# A nanobody against an ABM domain-containing protein

Target, from a Pseudomonadales bacterium: MYKVLVILKVANFDALKEFESKASELMSRYNGKIVKAFETVRNSNGTGEEVHLIEFQDENCFKNYRSDLWHTENKKLRDLAISETEIILNSREKTYP

Starting nanobody: EVQLVESGGGLVQAGGSLRLFCAASGFTVSDYAIAWLRQAPGKRREWVALIYEDGDTRYADSVKDRFTISRDNAKNTVSLQMNSLKPEDTAIYFCARDEWFGPDLWGQGTQVTVSS

Co-folded model of the target and the binder:
């Protein structure tokens, strides 16, 4: 499995819910999914931060998801929901006793 | 200041060839995925070709085996070699930088016209 950490600065949590519902459907077409989503900050003005662990069958599946024109077509909703994105590629799960 | 500037467009007869160039300034072209897209009058914008940071490439089925995307890191450019051109290839061609999940920077476009 190819694991990616996504760190989002959230501009609008309601818009993010709508966006991620659609993005998850696209992810599934590329054998990917959101494994975990953590709300890490929620500010009084409705902004915040989330951290998502997403997972794809392999790196090619992630590349094809990344380059799908759906992202261009849905940029308006994405920008309403998300002000910044940080991507950490090829993450590996660890366990500490 | 970051920008992309396309060049190399023009009029060409069907069956001919044309090479487009996309010059990047203000950033290093190999740090990003770079795509060529096109838009014909009255049609939706469609992707044509893409080159990833690691040099891996993708092509739309309609241009596969006729078009070749390549990158010149020394000149900080990406190019699109277009062979066996058809009238349906007529469009404005754009290069775009894809930081993550869709283009974040576009060129102004260059016209390609293929006459029968």

The site was mostly helical, running from target E59 to R78, with target I87 and L89 contributed by strand. At the start, the nanobody's CDR2 lay against target N60, K63, N64, R66 and S67. Its CDR3 covered target F62, Y65, R66, H71, T72, I87 and L89, while its framework reached target L69 and E73.

Nothing was measured in a laboratory: structures and outcomes alike were computed. Each design was made from the best so far, the incumbent, and compared with it. Residues are numbered sequentially along each chain, without an antibody numbering scheme.

1. D56R seemed to diminish predicted affinity sharply. Binder D56, in CDR2, had formed a salt bridge with target K63. The variant could not be placed reliably on the target, but reversing the charge presumably turned attraction into repulsion. D56 stayed.

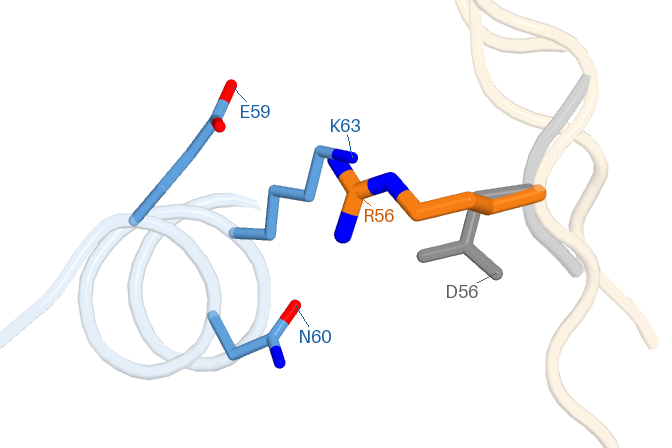
D56R overlaid on the earlier pose near target E59, N60 and K63, with the old side chain gray, the new one orange and target residues blue. Here and below, any dashes link polar atoms that lie close in one sampled model; the discussion ignores those that don't recur across predictions.

2. For the A33R variant, computed affinity declined steeply. Binder A33, in CDR1, had only grazed target R66, and the variant's binding geometry was uncertain. A long cationic side chain may have crowded or repelled the target's arginine. The change was dropped.

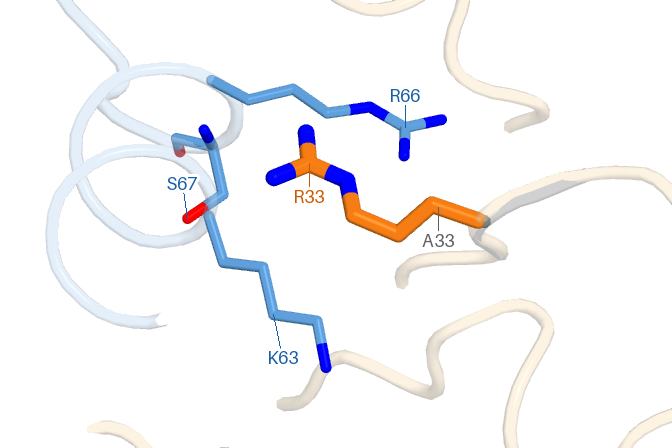
A33R overlaid on the earlier pose, with target K63, R66 and S67.

3. It would seem that A33E left predicted affinity much lower. Glutamate might have paired with target R66, yet no dependable complex emerged. Since both charges fared badly, the likelier explanation was that this position had little room or tolerated burial of a charge poorly. Alanine stayed.

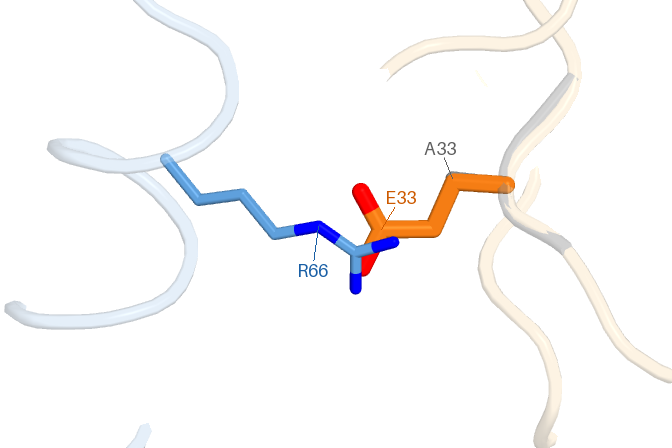
A33E overlaid on the earlier pose beside target R66.

4. P103V was predicted to leave the nanobody better able to bind. Binder P103, in CDR3, had rested against target T72. Valine preserved that contact and added a backbone hydrogen bond to T72, plausibly because it has the amide hydrogen that proline lacks. The backbones of binder D98 and E99 lost their hydrogen bonds to target R66, apparently an affordable cost. This design became the incumbent.

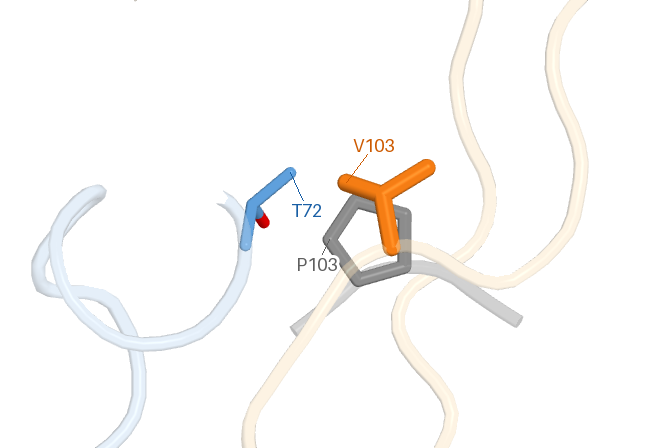
P103V beside target T72.

5. E53K appeared highly detrimental to modelled binding. Binder E53, in CDR2, had made a salt bridge with target R66, and the lysine variant had no trustworthy placement. As at position 56, an acid facing a target cation had become a base, so repulsion was the likely cause. E53 was retained.

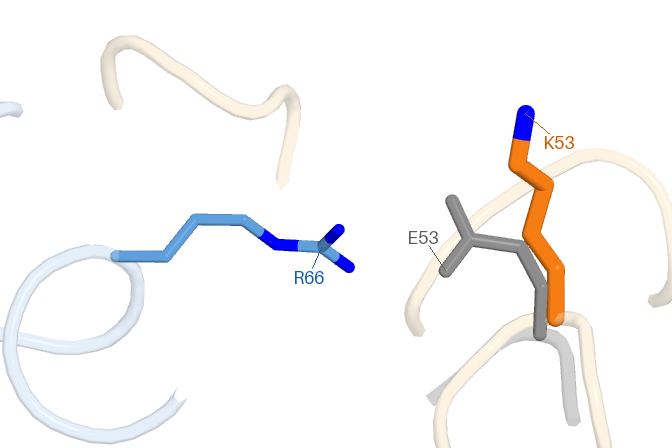
E53K beside target R66.

6. Y52R seemed to weaken predicted affinity greatly. Binder Y52, in CDR2, had lain against target K63 and R66, with hydrogen bonds to the K63 backbone and to target S67. The variant's position on the target was unresolved. Arginine probably suffered both from lacking the ring and from bringing positive charge between two cations, and it was not kept.

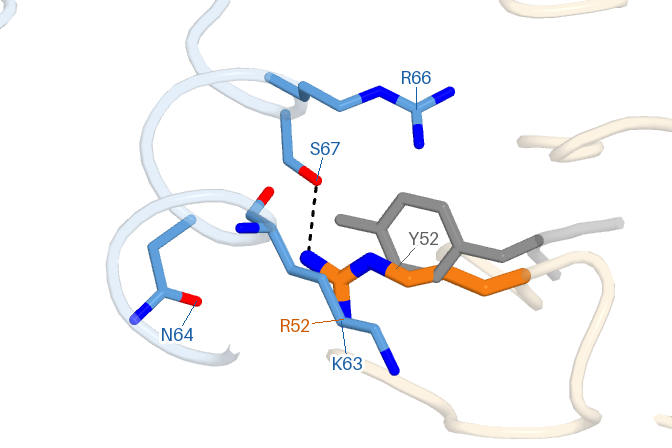
Y52R among target K63, N64, R66 and S67.

7. For the W100Q variant, computed affinity fell. Binder W100, in CDR3, had spanned target F62, R66, I87 and L89, whereas glutamine reached only I87. The salt bridge from binder D98 to target R66 also disappeared, as did the contact of binder F101 with target R78. A smaller, polar side chain seemed a poor cover for this largely nonpolar patch, and tryptophan remained.

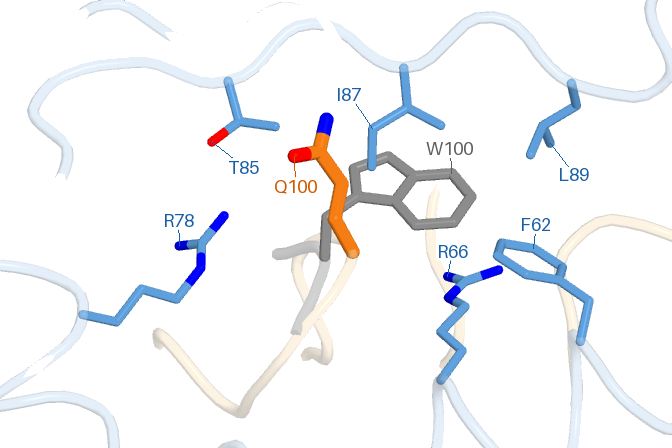
W100Q with target F62, R66, R78, T85, I87 and L89.

8. Y52H apparently left predicted affinity lower. Histidine still touched target K63, but lost tyrosine's contact with target R66 and both hydrogen bonds. Its smaller, more polar ring may have filled the space only partly. The incumbent was unchanged.

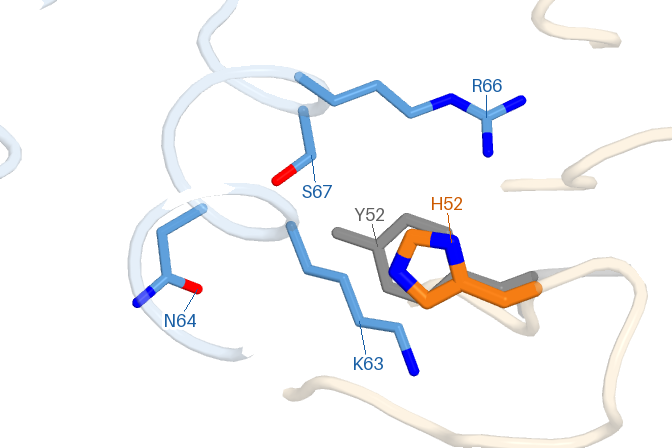
Y52H among target K63, N64, R66 and S67.

9. The R58L variant was expected to be far less able to bind. Binder R58, in CDR2, had hydrogen-bonded to target N60 and N64 while lying against target K63. No reliable arrangement was found with leucine, whose shorter, nonpolar side chain could not have supplied those bonds. R58 stayed, and its example suggested that a cation could suit CDR2 if it had suitable partners.

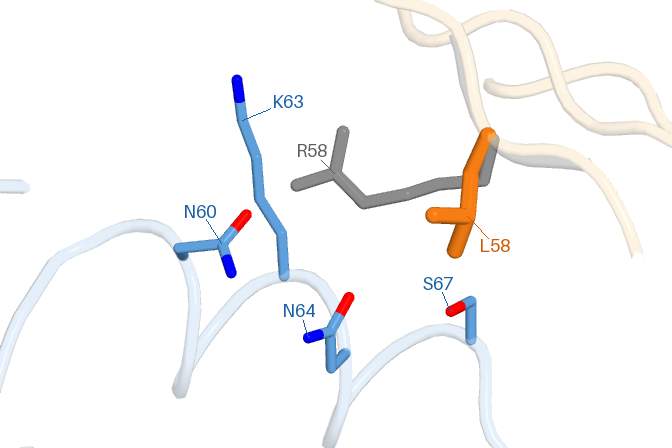
R58L overlaid on the earlier pose, with target N60, K63, N64 and S67.

10. Y52K appeared severely detrimental to predicted binding. Like arginine, lysine gave no well-defined complex. It replaced the ring that had touched target K63 and R66 with a flexible, positive chain, probably a poor match in both shape and charge. It was discarded.

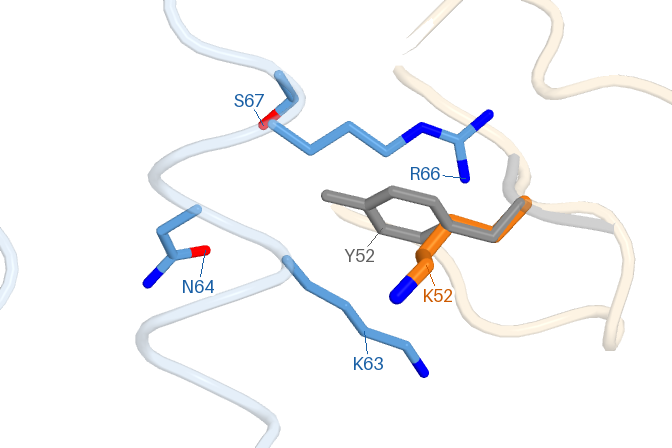
Y52K overlaid on the earlier pose, with target K63, N64, R66 and S67.

11. F101W seemed to diminish modelled affinity. Binder F101, in CDR3, had nestled among target F62, Y65, R66, H71, R78 and I87. Tryptophan reached target T85 but gave up F62 and R66, and binder D98 lost its salt bridge to R66. The larger ring system may have been unable to sit as phenylalanine did, so F101 was kept.

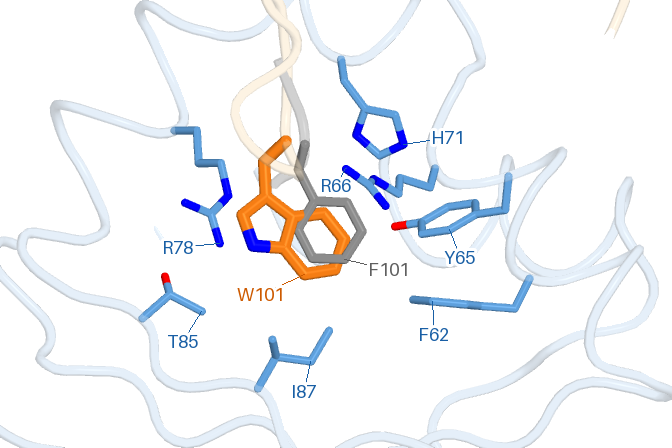
F101W with target F62, Y65, R66, H71, R78, T85 and I87.

12. For the Y52V variant, predicted affinity dropped sharply, and its placement was uncertain. Valine brought no charge, so repulsion could not account for every loss at this position. A short, branched side chain probably could not replace the broad ring surface against target K63 and R66. The change was set aside.

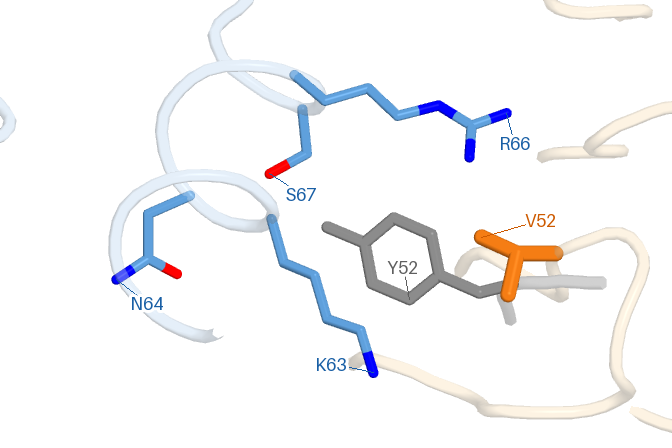
Y52V among target K63, N64, R66 and S67.

13. It would seem that Y52F left computed affinity higher. Phenylalanine kept the contacts with target K63 and R66 while surrendering the hydrogen bonds to the K63 backbone and target S67. Binder L50 now lay against S67. With the earlier substitutions, this suggested that the six-membered aromatic ring mattered more than the hydroxyl, although the contacts did not fully explain the gain. The design became the incumbent.

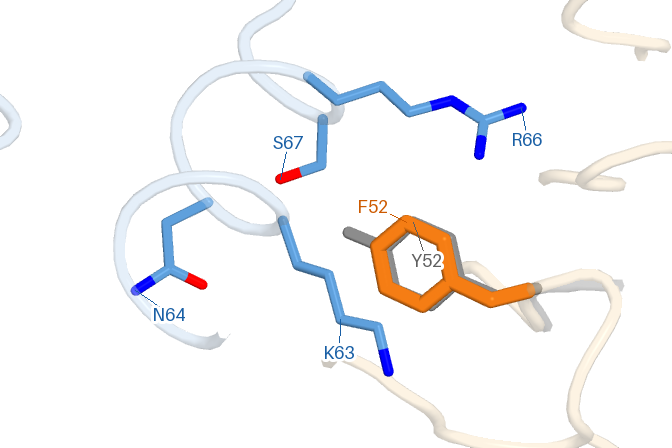
Y52F among target K63, N64, R66 and S67.

14. The L50Y variant was predicted to be better able to bind the target. At this CDR2 position, both leucine and tyrosine rested on target S67. The broader ring may have fitted the helix surface more closely, but no new contact accounted for the improvement. Y50 was carried forward with F52 and V103.

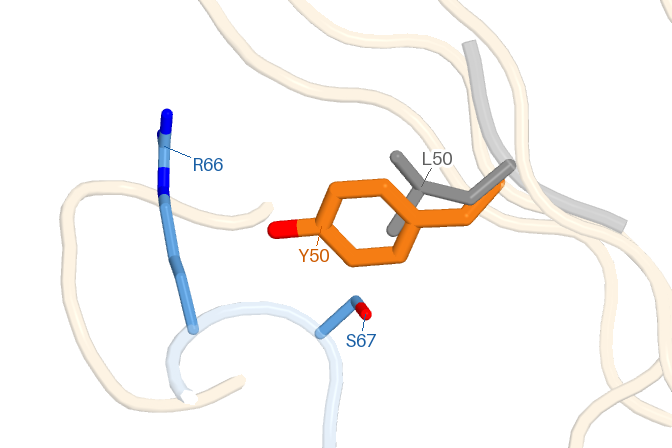
L50Y beside target R66 and S67.

15. F52Y appeared inconsequential for predicted binding. With binder Y50 present, either ring touched target K63, and tyrosine recovered its hydrogen bonds to the K63 backbone and target S67. Those bonds brought no evident benefit, perhaps because they merely replaced bonds to water. Phenylalanine's earlier advantage thus seemed to depend on its neighbors. The incumbent kept F52.

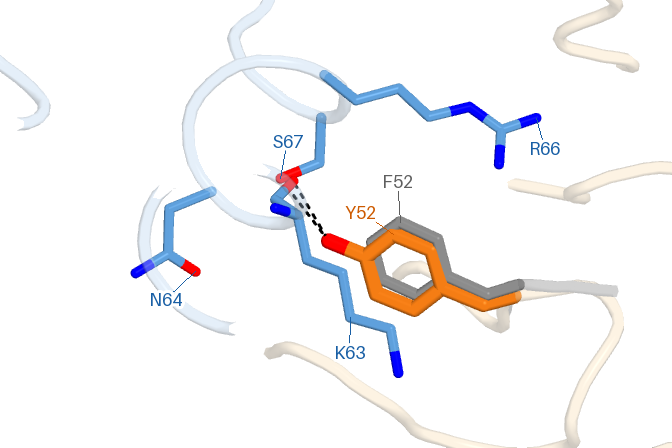
F52Y among target K63, N64, R66 and S67.

16. D104Y seemed to reduce predicted affinity greatly. Binder D104, in CDR3, had only brushed target K75, and tyrosine made similarly faint contact with target T72. The larger differences lay nearby: binder F101 left target F62, Y65 and R66 and picked up T85, while binder V103 gained contact with target K75. The change apparently shifted the loop and unseated its phenylalanine. D104 was retained.

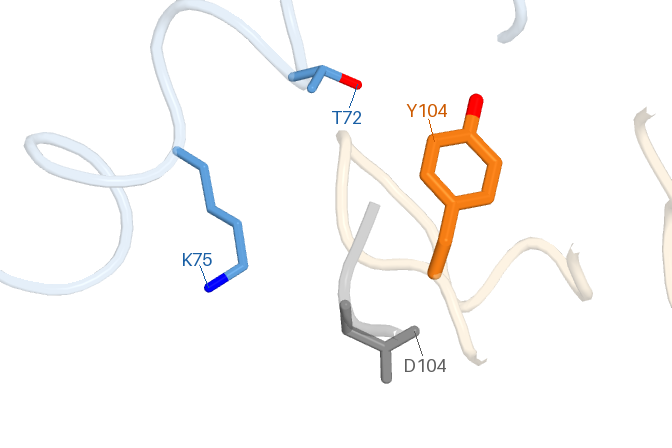
D104Y near target T72 and K75.

The best design overall was design 14, carrying L50Y, Y52F and P103V. Its complex was modelled with confidence, and it was predicted to bind far better than the starting nanobody.

Final nanobody: EVQLVESGGGLVQAGGSLRLFCAASGFTVSDYAIAWLRQAPGKRREWVAYIFEDGDTRYADSVKDRFTISRDNAKNTVSLQMNSLKPEDTAIYFCARDEWFGVDLWGQGTQVTVSS

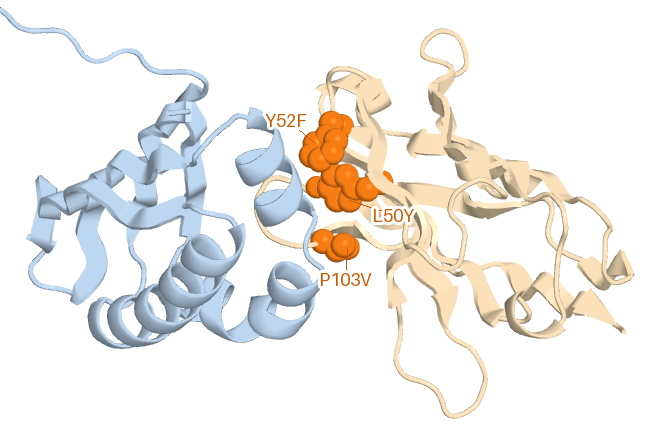
The final complex, with the target pale blue, the binder pale orange and the side chains that differ from the start as orange spheres.

For this target, the predictions favored aromatic packing flanked by matched polar groups. In CDR3, binder W100 covered target F62, R66, I87 and L89, with F101 seated beside it. Valine at binder 103 offered packing and a backbone hydrogen bond to target T72. In CDR2, they favored tyrosine at 50 against target S67, phenylalanine or tyrosine at 52 against target K63, acids at 53 and 56 facing target R66 and K63, and arginine at 58 for target N60 and N64. Salt bridges from binder R44 to target E73 and binder D54 to target K63 persisted, though neither was tested.

The predictions disfavored positive charge at binder 52, 53 and 56, smaller side chains at 52, leucine at 58, glutamine at 100 and tryptophan at 101. They also argued against large charged residues at binder 33 and tyrosine at 104, two positions that scarcely touched the target yet were sensitive to change.